# Side-chain swaps in a minibinder against a sigma factor-like protein

The target is a sigma factor-like helix-turn-helix DNA-binding protein from Erysipelotrichaceae.

Target sequence: MSKAKKLLMSIARRDKIIELKLEELERQKRLCEVRAVTFGERVQSSGTDSSMKVIDYIQMKDEVDEYIKKTLELKKHVMDVMDKMENEIYIELLYRRYFEKMTFEQIAEKLQLSNKRVYQLHKIALKELDCELDKIRKS

Starting binder sequence: NVDNLSPRGRRRHKMRFMIRLMMRMLQSVLRQFRILAALGGNVGQIMRHIRDIQRELRENREALRQ

All structures and binding effects described here are computed predictions, and none has been measured.

## L36D+I46V

The binder's L36, in helix 1, rests against target L22, V64 and D65, while I46, in helix 2, meets target D65, I68 and K69. What happens when the first becomes acidic and the second smaller?

Prediction: The mutant ranks about level with the starting design, which is kept. D36 touches target L22 and I68 but sits near the like charge of D65, and V46 keeps only I68 and K69. The contacts do not explain why this costs so little.

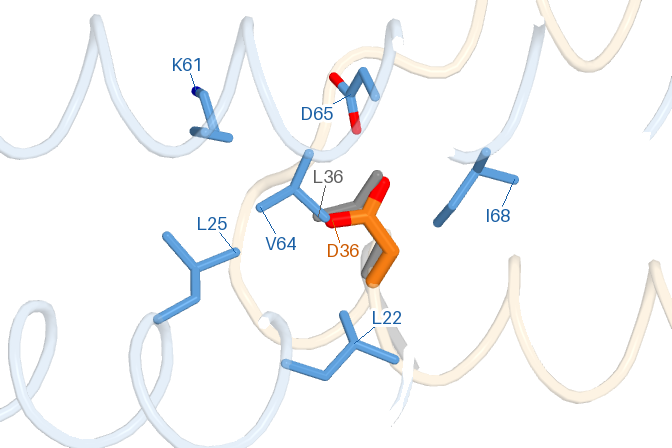
L36D is shown with the old side chain in gray, the new one in orange, and target residues including L22, V64, D65 and I68 in blue. Dashes in these pictures mark polar contacts in a single prediction; a bond that most other predictions lack is treated as absent in the text.

## M25I+I35L

In binder helix 1, M25 lies among target L72, K75, M79, Y95 and F99, and I35 touches target L22. Do different hydrophobic shapes matter here?

Prediction: Predicted affinity is essentially unchanged. I25 gives up target L72 and a backbone hydrogen bond to Y95, while L35 still meets L22. The remaining nonpolar contact may be enough.

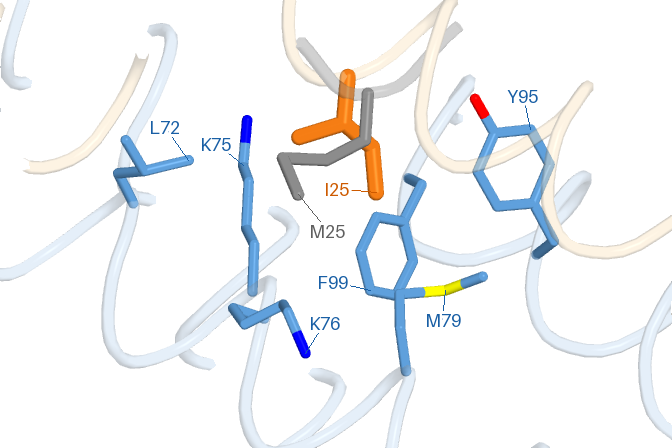
M25I is shown among target L72, K75, M79, Y95 and F99.

## N1Q

The binder's first residue, N1, sits in a loop with no lasting target contact. What does a longer amide do?

Prediction: The ranking holds steady. Q1 finds no stable partner either, which probably explains the result.

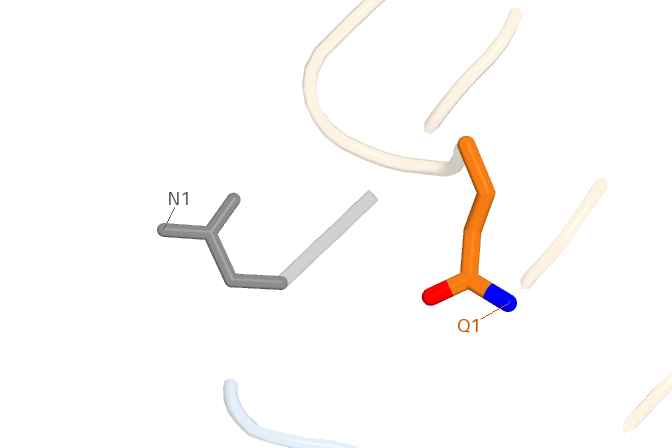
N1Q is shown with the old binder laid onto the new pose and no target residue near enough to draw.

## M22G+L36G

Along binder helix 1, M22 contacts target K76 and M79, and L36 contacts target L22, V64 and D65. What if both side chains are removed?

Prediction: The mutant ranks worse, so the starting design stays. The glycines only graze the target, and binder M25 loses target L72, M79 and its side-chain contact with Y95 while gaining K76. Lost packing and glycine's tendency to loosen helices are plausible causes, though neither swap can be blamed alone.

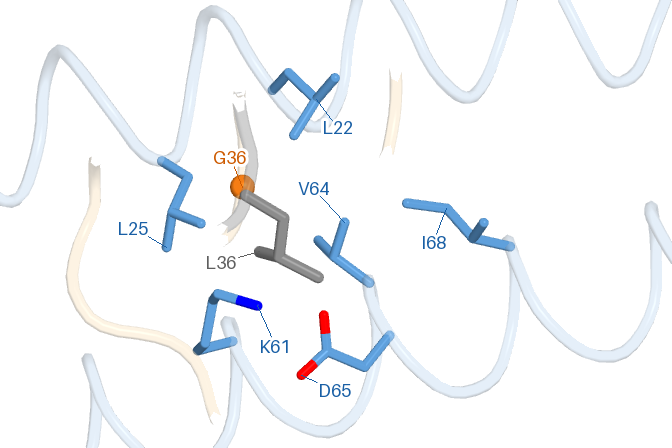
L36G is shown beside target L22, K61, V64 and D65.

## V29I

Binder V29, in helix 1, leans on target L72. Does an extra carbon make a difference?

Prediction: It leaves the ranking much as it was. I29 keeps that contact, while binder M25 loses target L72 and M79. The added bulk seems to rearrange the packing without improving it.

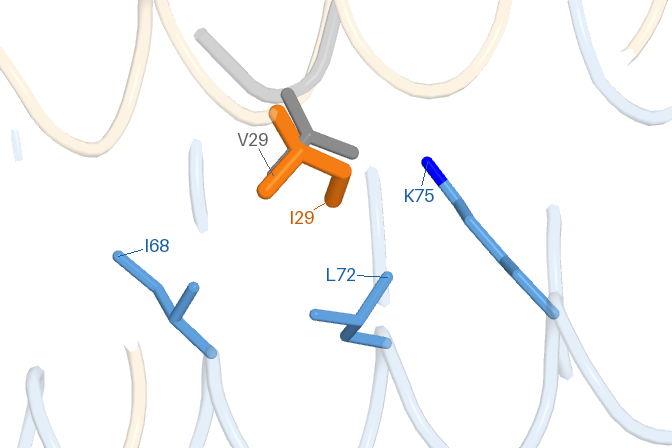
V29I is shown near target I68, L72 and K75.

## M18Y

In binder helix 1, M18 lies against target D83 and I91. How does an aromatic ring with a hydroxyl fare?

Prediction: Predicted affinity stays about the same. Y18 keeps target D83 and hydrogen-bonds to D80 but leaves I91. Binder R24 gains a salt bridge to target E92, while binder K14 loses its bridge to D83. These gains and losses may cancel.

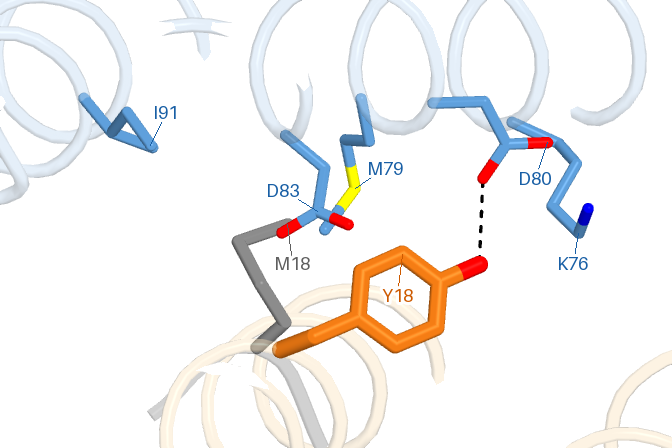
M18Y is shown with target M79, D80, D83 and I91.

## A38G

Binder A38, late in helix 1, only brushes target K29. What follows from deleting its methyl group?

Prediction: The mutant ranks on a par with the best design so far. G38 has the same faint contact, suggesting that the methyl adds little to the interface.

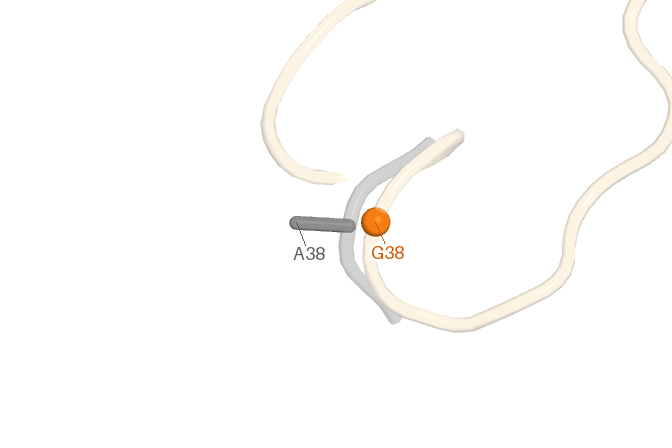
A38G is shown with no target residue close enough to draw.

## K14R

Binder K14, in helix 1, forms a salt bridge with target D83, hydrogen-bonds to the backbone of D83 and M85, and contacts E88. How does arginine compare?

Prediction: The two rank about equally. R14 keeps the bonds to target D83 and M85, adding a salt bridge to E88 and a hydrogen bond to the E86 backbone. Lysine may already supply the positive charge this acidic patch favors.

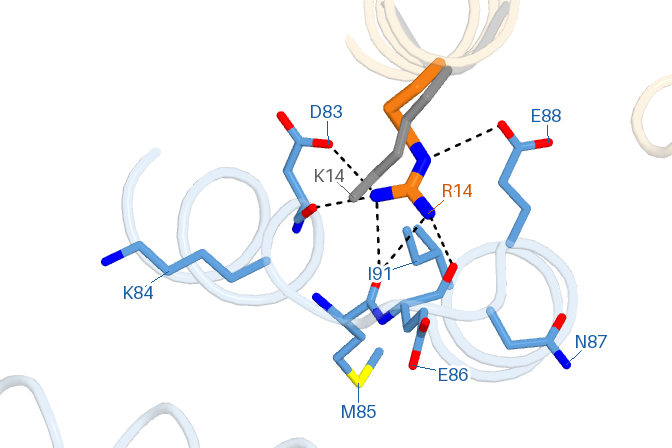
K14R is shown beside target D83, M85, E86 and E88.

## N42Y

N42, in the loop between the binder's helices, makes glancing contact with target K61. What does a large ring do there?

Prediction: There is no clear change in rank. Y42 merely skims target D65, and binder Q45 loses its packing against K69. The ring apparently finds little surface to cover.

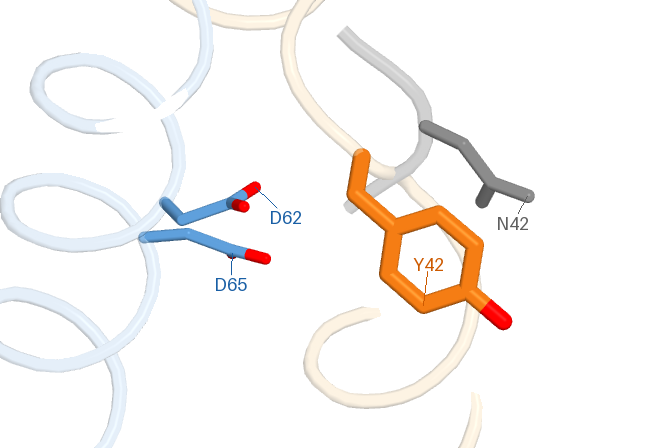
N42Y is shown near target D62 and D65.

## I46T+H49N

In binder helix 2, I46 sits against target D65, I68 and K69, and H49 against target E73. What happens with smaller, polar residues at both sites?

Prediction: The mutant ranks better and becomes the best design so far, so both swaps carry forward. T46 hydrogen-bonds to the side chain and backbone of target D65, and N49 to E73. Hydrogen-bond donors probably suit this charged surface better than simple packing does, but the share of each swap is unknown.

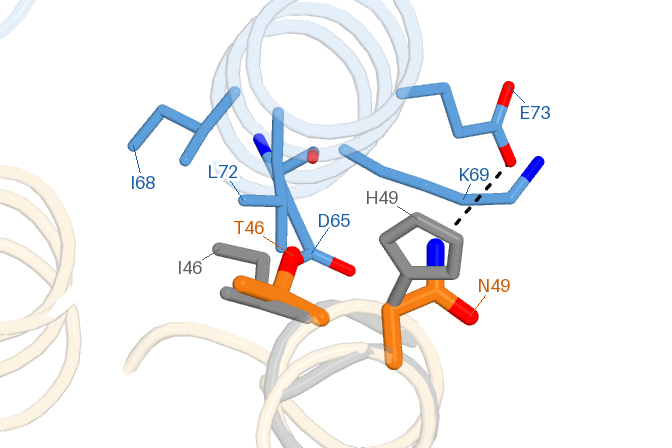
I46T+H49N is shown facing target D65, I68, K69 and E73.

## L21H

In the new best design, binder L21 in helix 1 rests on target Y95. Can histidine fill that role?

Prediction: Predicted affinity is lower, and leucine stays. H21 still touches target Y95 and adds a backbone hydrogen bond to it, so the contacts alone do not explain the drop. Placing a polar ring in a hydrophobic spot may carry a cost.

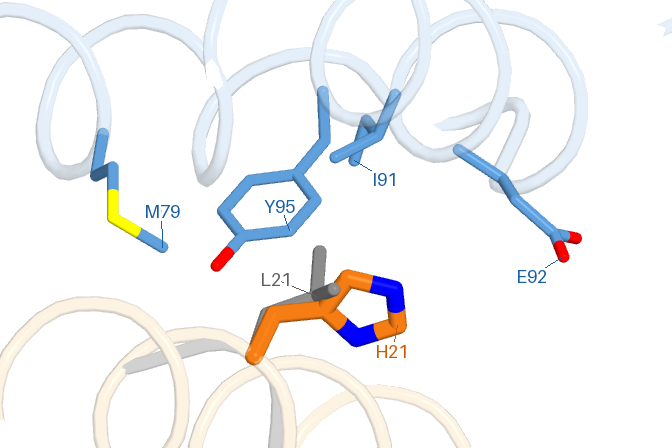
L21H is shown among target M79, I91, E92 and Y95.

## R24Y+Q45D

Binder R24, in helix 1, touches target Y95 and forms a salt bridge with E100, close to the like charge of R96. Binder Q45, in helix 2, touches target K69. What if the first loses its charge and the second turns acidic?

Prediction: This pair ranks worse and is dropped. Y24 meets target F99 with no bridge to E100, while D45 gains a bridge to K69. The binder also settles differently: its H13 trades a hydrogen bond with target E88 for one with E92, and its F17 leaves E88 and I91. Those losses may outweigh the gains, though the swaps cannot be judged separately.

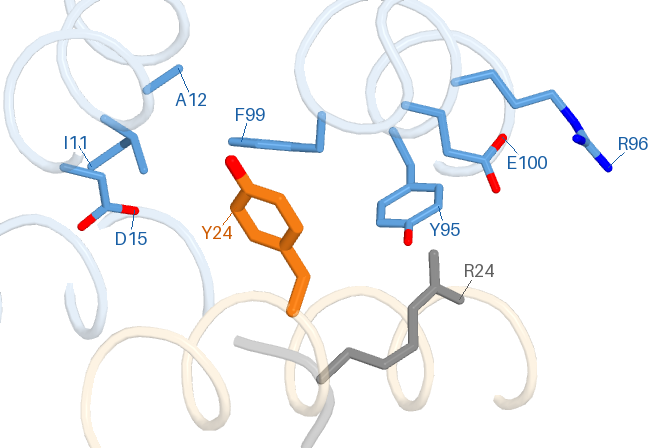
R24Y is shown with target Y95, R96, F99 and E100.

## M22R

Binder M22, in helix 1, lies against target K76 and M79. How does a long, positively charged side chain do here?

Prediction: Predicted affinity is higher, and M22R joins I46T+H49N in the best design so far. R22 keeps target M79 and forms salt bridges with D80 and D83. Farther along, binder F33 gains contact with target D65 and K69, although binder M25 loses M79. Arginine likely works because its stem packs much like methionine while its tip reaches the acidic residues.

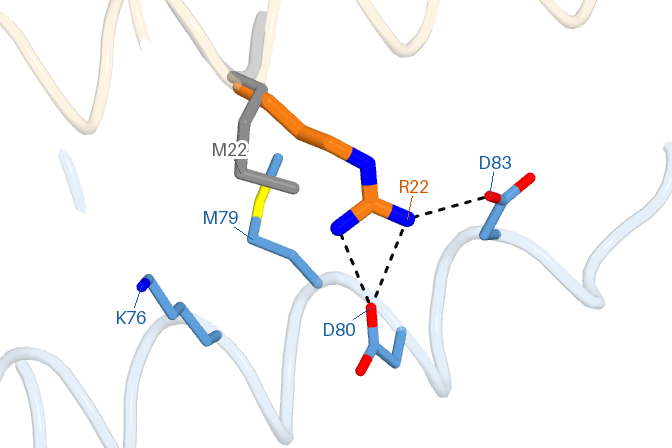
M22R is shown beside target K76, M79, D80 and D83.

## Q32M

Binder Q32, in helix 1, hydrogen-bonds to target D15 and touches I18 and I68. What if it becomes nonpolar?

Prediction: The rank hardly moves. M32 contacts the same residues without the hydrogen bond, which suggests that packing can stand in for it.

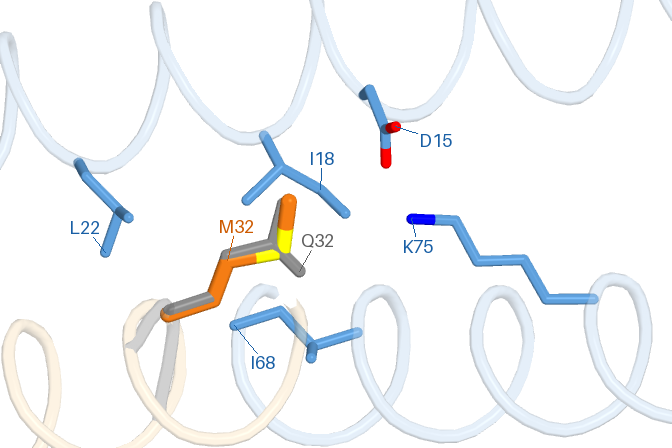
Q32M is shown near target D15, I18 and I68.

## Q32K

Would a positive charge in place of binder Q32, next to target D15, I18 and I68, change the result?

Prediction: The mutant roughly ties with the best design so far. K32 keeps the packing and forms a salt bridge with target D15, but it also approaches target K75, whose repulsion may offset the attraction.

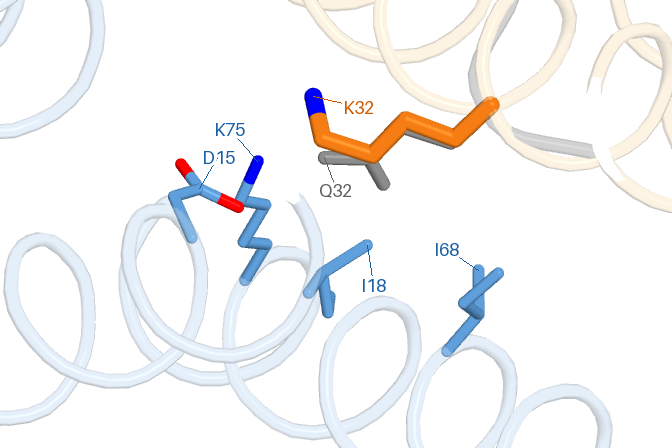
Q32K is shown with target D15, I18, I68 and K75.

## V43S+Q45R

Early in binder helix 2, V43 lightly touches target K61, and Q45 now only skims D65 and K69. What do serine and arginine bring?

Prediction: Predicted affinity is little changed. S43 has no lasting contact, while R45 lies against target D65 and hydrogen-bonds to the D62 backbone. Binder L36 loses a backbone hydrogen bond to target K61, perhaps evening out the gain.

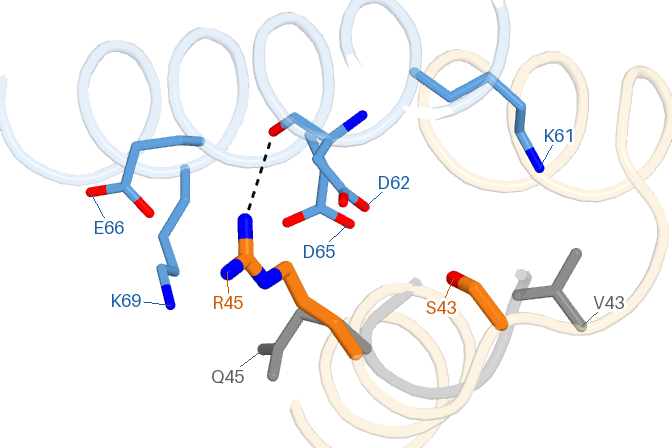
V43S+Q45R is shown near target K61, D62, D65 and K69.

## L39G

At the end of binder helix 1, L39 contacts target L25 and E26, and its backbone hydrogen-bonds to Y57. Does the side chain matter?

Prediction: The design ranks about the same without it. G39 loses the packing but keeps the bond to target Y57, so the backbone may be what counts here.

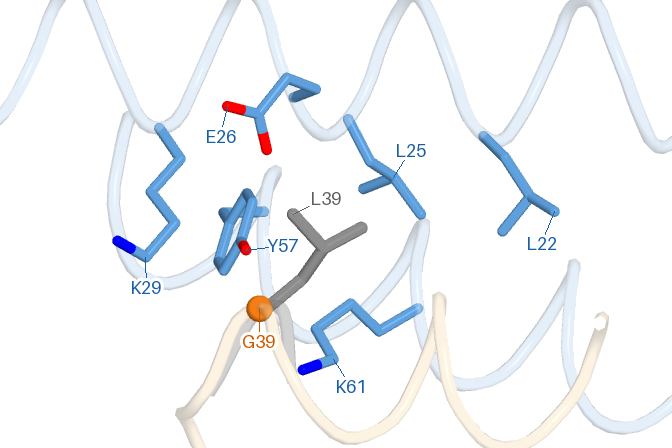
L39G is shown beside target L25, E26 and Y57.

## Q32H+N42R

Binder Q32 bonds to target D15 and touches I18 and I68, while N42, in the binder's loop, grazes target K61 and D62. How do histidine and arginine fare together?

Prediction: The ranking is similar, and neither swap is kept. H32 loses target D15 but touches I18, L22 and I68, and R42 forms a salt bridge with D62. A bridge from a loop may be worth little, or it may balance the lost hydrogen bond.

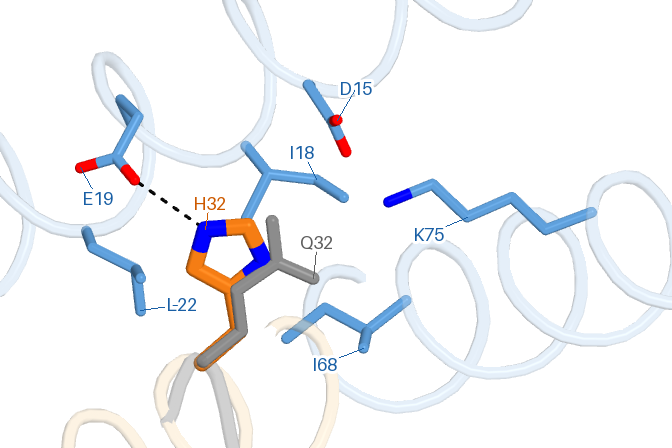
Q32H is shown among target D15, I18, L22 and I68.

## The final design: M22R+I46T+H49N

The best design overall carries M22R+I46T+H49N and ranks far better than the start, with a confidently predicted interface.

Final binder sequence: NVDNLSPRGRRRHKMRFMIRLRMRMLQSVLRQFRILAALGGNVGQTMRNIRDIQRELRENREALRQ

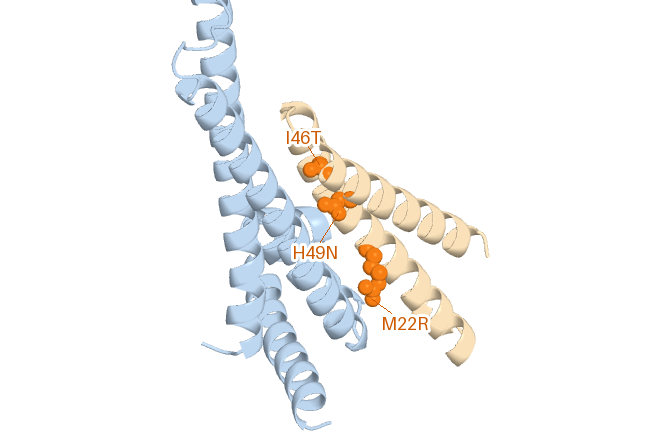
The final complex is shown with the target in pale blue, the binder in pale orange and the side chains of M22R+I46T+H49N as orange spheres.

## What does this target want from a binder?

The predictions favor a long helix with a hydrophobic face. Binder F17, M18, L21, M25 and V29 cover target I91, M79, Y95, F99 and L72, and binder F33, I35 and L36 extend that face toward target I68, V64 and L22.

Beside it, they favor long, positive side chains that reach acidic residues. The clearest case is binder R22 against target D80 and D83. Lysine or arginine serves at binder position 14, and R24 pairs with target E100. On helix 2, the small polar pair T46 and N49 is preferred, with both hydrogen-bonding to target D65 in the final model.

The predictions argue against histidine at binder position 21, glycines at 22 and 36 together, and R24Y+Q45D. Positions 1, 32, 38, 39 and 42 tolerate the swaps tried without benefit. An added salt bridge does not by itself raise predicted affinity: it looks most useful where, as with R22, the side chain also keeps its hydrophobic contact and avoids a like charge.